# Nanobody design against a Brassica NYN domain-containing protein

Target: MTAKIHVWWDMKDCPVPEGIDALRVRPSIEGGFKEQGYSGPVSIAAYGDHKQTPEHLLRALSSTGVAVVHIRSG

Starting nanobody, numbered sequentially: EVQLLESGGGLVQAGDSLRLSCAASGRTAGILSMGWFRQAPGKEREFVAAISLVFGNTYYADSVKGRFTISRDNAKNTVYLQMNSLKPEDTAIYYCAANAGIISVSPEHMREADYWGQGTQVTVSS

Modelled complex:
Amino acid sequence: MTAKIHVWWDMKDCPVPEGIDALRVRPSIEGGFKEQGYSGPVSIAAYGDHKQTPEHLLRALSSTGVAVVHIRSG
Amino acid sequence: EVQLLESGGGLVQAGDSLRLSCAASGRTAGILSMGWFRQAPGKEREFVAAISLVFGNTYYADSVKGRFTISRDNAKNTVYLQMNSLKPEDTAIYYCAANAGIISVSPEHMREADYWGQGTQVTVSS
Repeated sequence: MTAKIHVWWDMKDCPVPEGIDALRVRPSIEGGFKEQGYSGPVSIAAYGDHKQTPEHLLRALSSTGVAVVHIRSG
Repeated sequence: EVQLLESGGGLVQAGDSLRLSCAASGRTAGILSMGWFRQAPGKEREFVAAISLVFGNTYYADSVKGRFTISRDNAKNTVYLQMNSLKPEDTAIYYCAANAGIISVSPEHMREADYWGQGTQVTVSS
């Protein structure tokens, strides 16, 4: 049985880089696990203050199954 | 089940450069961020630099900005710390740290890292 991996993504200090398609973020993370031999289930939660994140970015992440979790700053 | 091995430390003079390496081995699937801390005698361990293995973004302590550069080689599961313009106050044991399942370069998340190396000594004489 392959254990599920839970990825906690701090979008404030690790934002999606300029030039990277937000639709490719989840596949890239999963691809990295696959290269290291892991092919089991992966959940990804992206934590951030969504007032400071472009709405189109949030929609793209959600459409690929990344959980977008709002955390209020301050 | 993950081992971190630092190398590259040594004795140098002020103004010199050193490059530290940290190689991760074992079950490295899920290591998504790595970084460096250092501890001088009689002081608390302090954050130096971190890098995301997913995006390559970095974060540096103010005391090393402009002098140190963290980088990665994902194919070798290795991160590097290029230390230029070394000062006597950079003298410390440098520890590699790695997080499983966390994409973050913040000092707070890196201080609670799941895995730590044994450390490598850097001594900078004036």

All structures and outcomes here are computed predictions, not measurements.

## A to L at position 29, E to R at position 112

Problem: The binder's A29, in CDR1, hydrogen-bonds through its backbone to target Q36; E112, in CDR3, has no steady contact. How do these replacements affect the bound state?

Solution: It is predicted to be stabilised, and this candidate becomes the working design. L29 keeps the bond and nestles against target I5, F33, Q36 and Y38, while R112 stays clear. Hydrophobic burial may help, but neither replacement is tested alone.

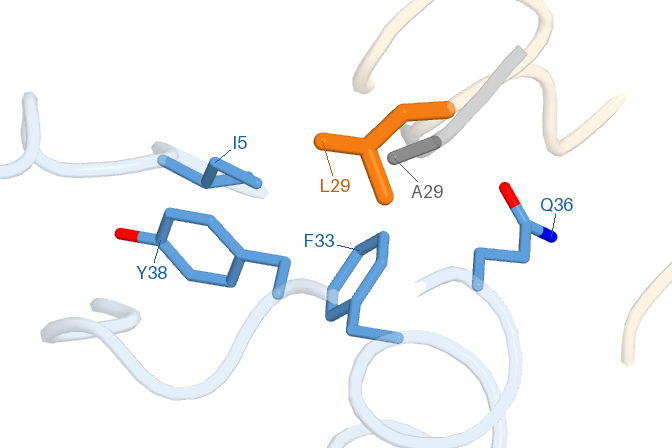
A to L at position 29 beside target I5, F33, Q36 and Y38, with the old side chain gray, the new orange and the target blue. Each close-up shows one of several predicted models, with close polar atoms joined by dashes; the text goes by what most predictions agree on, which may be fewer bonds.

## N to Y at position 57, I to L at position 103

Problem: The binder's N57 (CDR2) touches target C14. Its I103 (CDR3) contacts target V7, W9 and C14 and pairs backbones with W8 and D10. Should these replacements enter affinity maturation?

Solution: No; predicted binding suffers greatly. Y57 adds target P15 and P17, but L103, though still backbone-paired, loses V7 and C14. Leucine's different branching may fit poorly, though either replacement could be responsible.

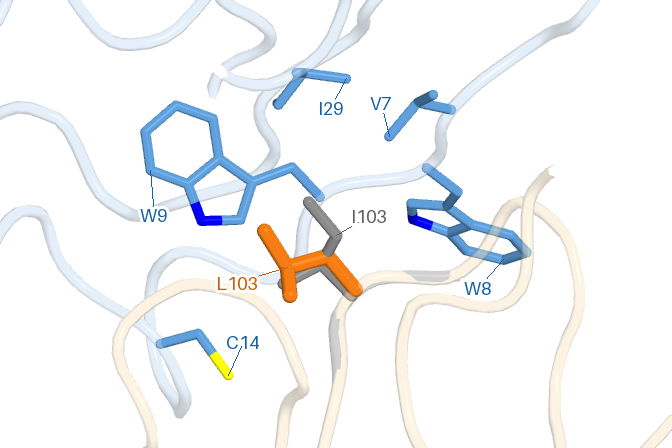
I to L at position 103, with target V7, W9 and C14.

## G to D at position 30, F to Y at 55, N to R at 57, S to N at 104

Problem: The binder's G30 grazes target F33 and Q36, F55 rests on W9, P17 and V25, N57 touches C14, and S104 hydrogen-bonds to D13. Do these replacements improve the binder?

Solution: It appears not; predicted binding worsens sharply. No reliable pose emerges, so the cause cannot be traced.

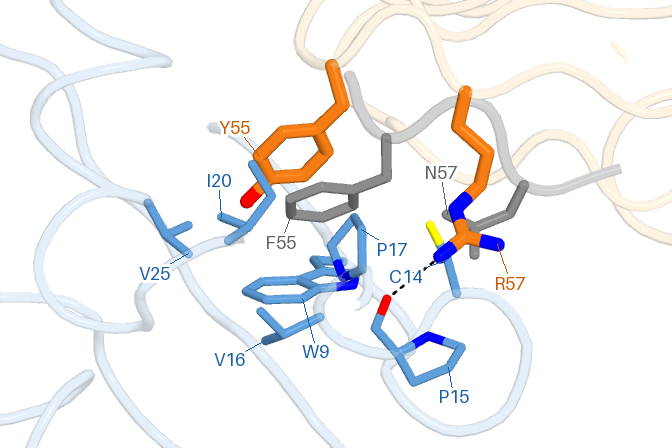
F to Y at position 55 and N to R at 57, with target W9, C14, P17 and V25.

## I to W at position 103

Problem: The binder's I103 lies against target V7, W9 and C14, backbone-bonded to W8 and D10. What happens to the bound state?

Solution: It is predicted to be destabilised. W103 reaches target I29 but loses V7 and both backbone bonds, and the binder shifts. The large ring probably cannot fit while the backbones stay paired.

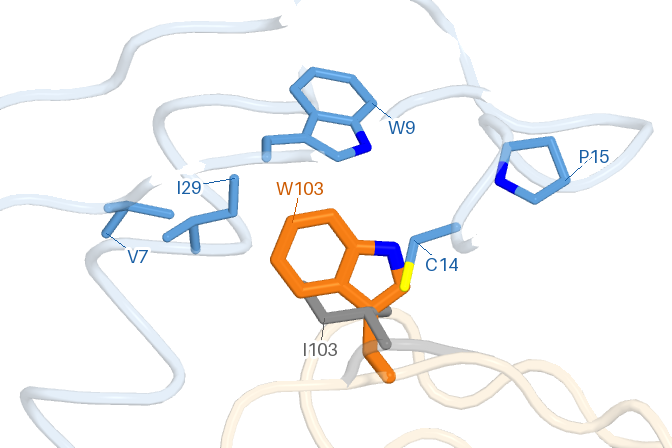
I to W at position 103 near target V7, W9, C14 and I29, with the old binder overlaid on the new pose.

## I to P at position 102

Problem: The binder's I102 only brushes target W8. Does proline belong in affinity maturation?

Solution: No; it seems to undermine predicted binding severely. P102 also just brushes W8, so contacts offer no explanation. Isoleucine may support the shape of CDR3 between backbone-paired positions 101 and 103.

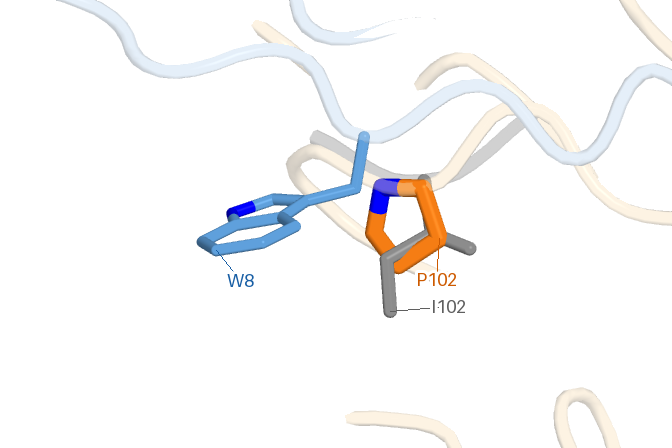
I to P at position 102, beside target W8.

## V to I at position 105

Problem: The binder's V105 leans on target D13 and C14. Is isoleucine an improvement?

Solution: It appears not; predicted binding hardly changes, and valine stays. I105 touches the same residues, suggesting the extra carbon finds nothing new.

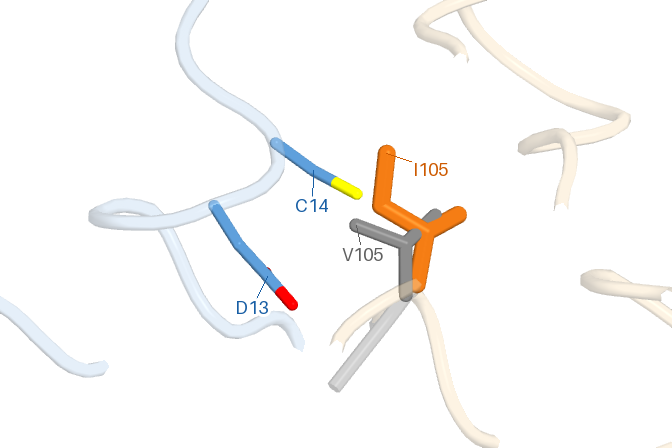
V to I at position 105, with target D13 and C14.

## G to N at position 101

Problem: The binder's G101 shares a backbone hydrogen bond with target W8. How does the bound state respond?

Solution: The prediction is stabilisation, and N101 joins the working design. The bond persists, while binder G30 and N57 gain hydrogen bonds to target Q36 and P15. Replacing flexible glycine may steady the loop.

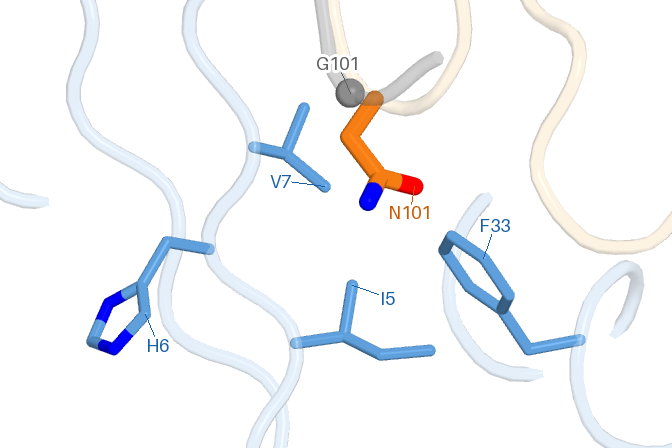
G to N at position 101, near target I5, H6, V7 and F33.

## S to R at position 104

Problem: The binder's S104 hydrogen-bonds to target D13. Should arginine go into affinity maturation?

Solution: No; predicted binding falls steeply. R104 forms a salt bridge with target D10, but the hydrogen bond disappears and binder V105 stops packing against D13. A small side chain seemingly matters more than complementary charge.

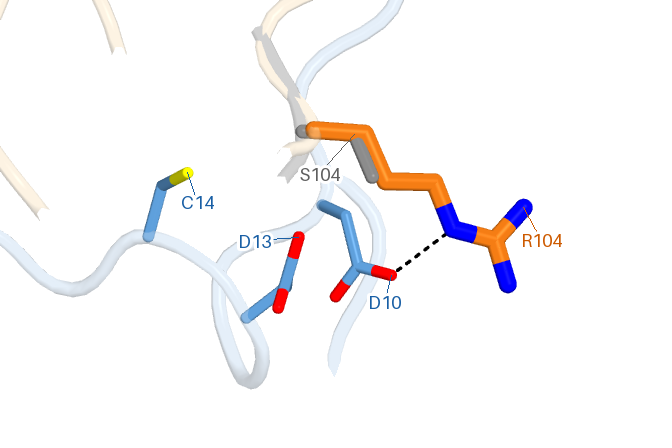
S to R at position 104, with target D10, D13 and C14.

## S to E at position 52, F to K at 55, I to Y at 103, S to R at 106

Problem: The binder's S52 skims target C14, F55 and I103 flank W9, and the S106 backbone bonds to D13. Is this candidate an improvement?

Solution: It appears not; predicted binding is far worse, with no dependable pose. Altering two hydrophobic anchors is a plausible but unisolated cause.

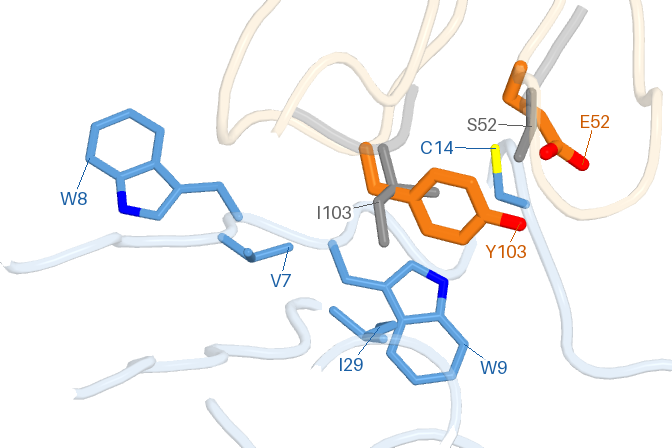
I to Y at position 103 and S to E at 52, with target V7, W9 and C14.

## S to R at position 106

Problem: The binder's S106 backbone hydrogen-bonds to target D13. How does arginine alone affect the bound state?

Solution: It is destabilised in the prediction. R106 trades that bond for a salt bridge with D13, and binder S104 loses its own bond there. An exposed charge pair may not repay the cost of immobilising arginine.

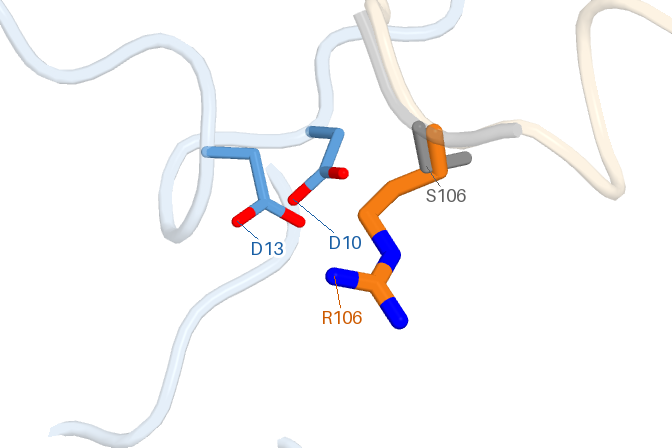
S to R at position 106, with target D10 and D13.

## I to E at position 102

Problem: The binder's I102 makes glancing contact with target W8. Should glutamate enter affinity maturation?

Solution: No; expected binding drops greatly. E102 remains marginal, yet binder N57 loses target C14 and P15, and S104 loses D13. As with proline, removing isoleucine may unsettle the loop.

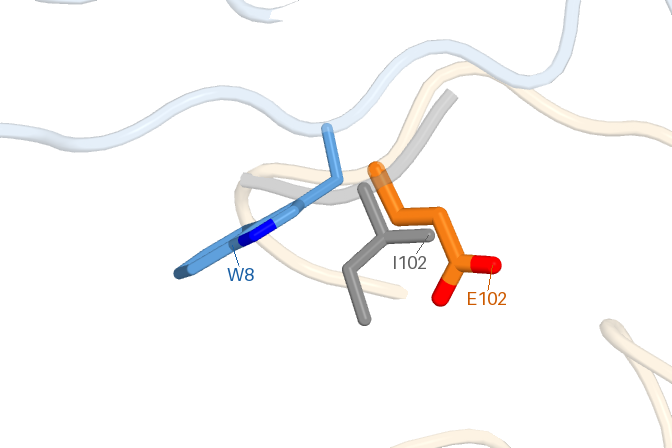
I to E at position 102, beside target W8.

## L to A at position 29, I to V at 31, A to E at 100, H to S at 109

Problem: The binder's L29 contacts target I5, F33, Q36 and Y38, and H109 grazes D10; I31 and A100 lack steady contacts. Do these replacements improve the binder?

Solution: Predictions suggest so, and all four enter the working design. A29 keeps F33 and Q36, while the other three make no lasting contact. Binder R27 and T28 gain hydrogen bonds to target Y38 and Q36, as G30 loses one. CDR1 may sit better, but no single replacement earns the credit.

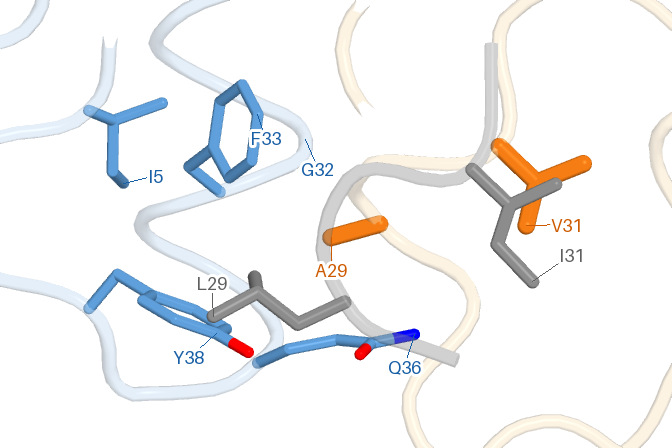
L to A at position 29 and I to V at 31, with target I5, F33, Q36 and Y38.

## S to I at position 106

Problem: The binder's S106 holds target D13 through its backbone. What does isoleucine do to the bound state?

Solution: Predicted stability is essentially unaltered, so serine stays. I106 presses against D13, perhaps offsetting the hydrogen bonds lost there by binder positions 104 to 106. Losing the S104 bond therefore seems insufficient to explain arginine's result here.

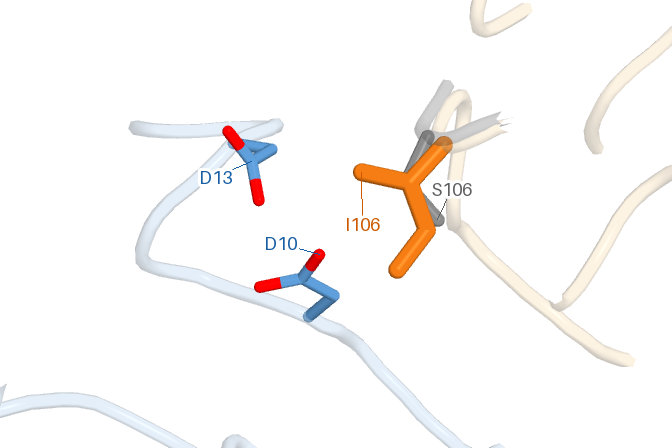
S to I at position 106, with target D10 and D13.

## R to K at position 27

Problem: The binder's R27 touches target M1 and Y38, hydrogen-bonding to the latter. Does lysine merit affinity maturation?

Solution: It is optional; predicted binding seems unaffected, and arginine is retained. K27 only skims target M1, Q36 and Y38, suggesting arginine's contacts contribute little.

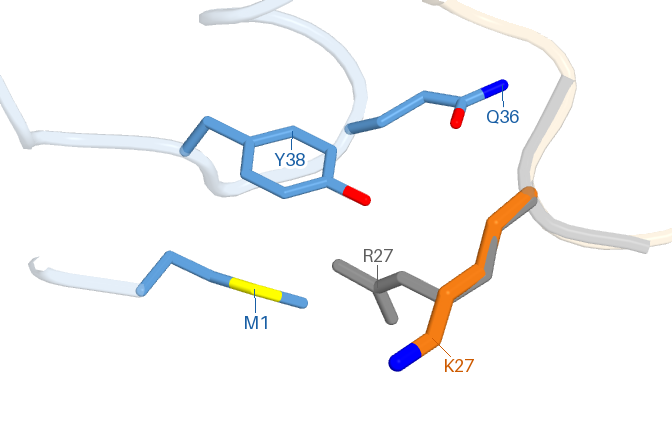
R to K at position 27, with target M1, Q36 and Y38.

## A to K at position 29, N to M at 57, I to S at 103, S to T at 104

Problem: The binder's A29 meets target F33 and Q36, N57 meets C14 and P15, I103 contacts V7, W9 and C14, and S104 bonds to D13. Is the binder improved?

Solution: It appears not; predicted binding is much poorer, and the pose is uncertain. Stripping hydrophobic bulk from position 103 could contribute, as could the other replacements.

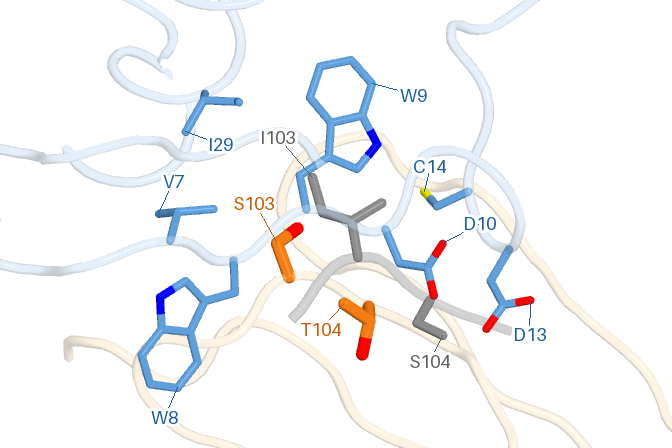
I to S at position 103 and S to T at 104, with target V7, W9, D13 and C14.

## S to D at position 52

Problem: The binder's S52, in CDR2, lightly touches target C14. How does aspartate affect the bound state?

Solution: It is predicted to be stabilised, and D52 is carried forward. D52 sits against C14, and binder N57 now packs against target P15. With no salt bridge evident, snugger fit is the likelier reason.

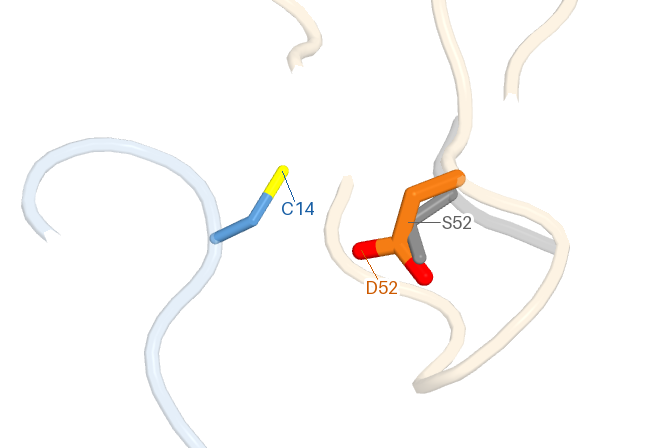
S to D at position 52, beside target C14.

## What this target wants

That candidate is the best overall, with a confidently modelled interface and far better predicted binding than the start.

Final design: EVQLLESGGGLVQAGDSLRLSCAASGRTAGVLSMGWFRQAPGKEREFVAAIDLVFGNTYYADSVKGRFTISRDNAKNTVYLQMNSLKPEDTAIYYCAANENIISVSPESMRRADYWGQGTQVTVSS

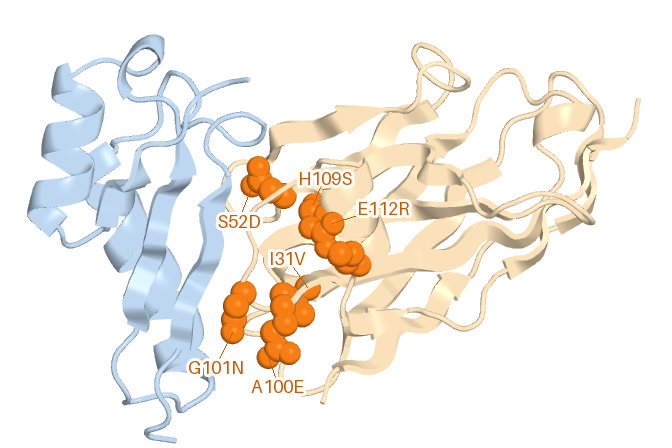
The final complex, with the target pale blue, the binder pale orange and side chains differing from the start as orange spheres.

The predictions favor a CDR3 that pairs backbones with target W8 and D10, using asparagine at 101 and isoleucine at 103, whose side chain covers V7, W9 and C14. They also favor isoleucine at 102, despite its scant contact. Around target D13, they prefer serine at 104 and accept valine or isoleucine at 105 and serine or isoleucine at 106.

In CDR2, the favored design places hydrophobic V54 against target I29, aromatic F55 against W9, V16, P17 and V25, and short, polar D52 and N57 against C14. In CDR1, binder L32 meets target V7, while alanine or leucine at 29 meets F33 and Q36. Several of these positions are never varied alone.

The predictions discourage tryptophan at binder position 103, proline or glutamate at 102, and arginine at 104 or 106, even where it forms a salt bridge.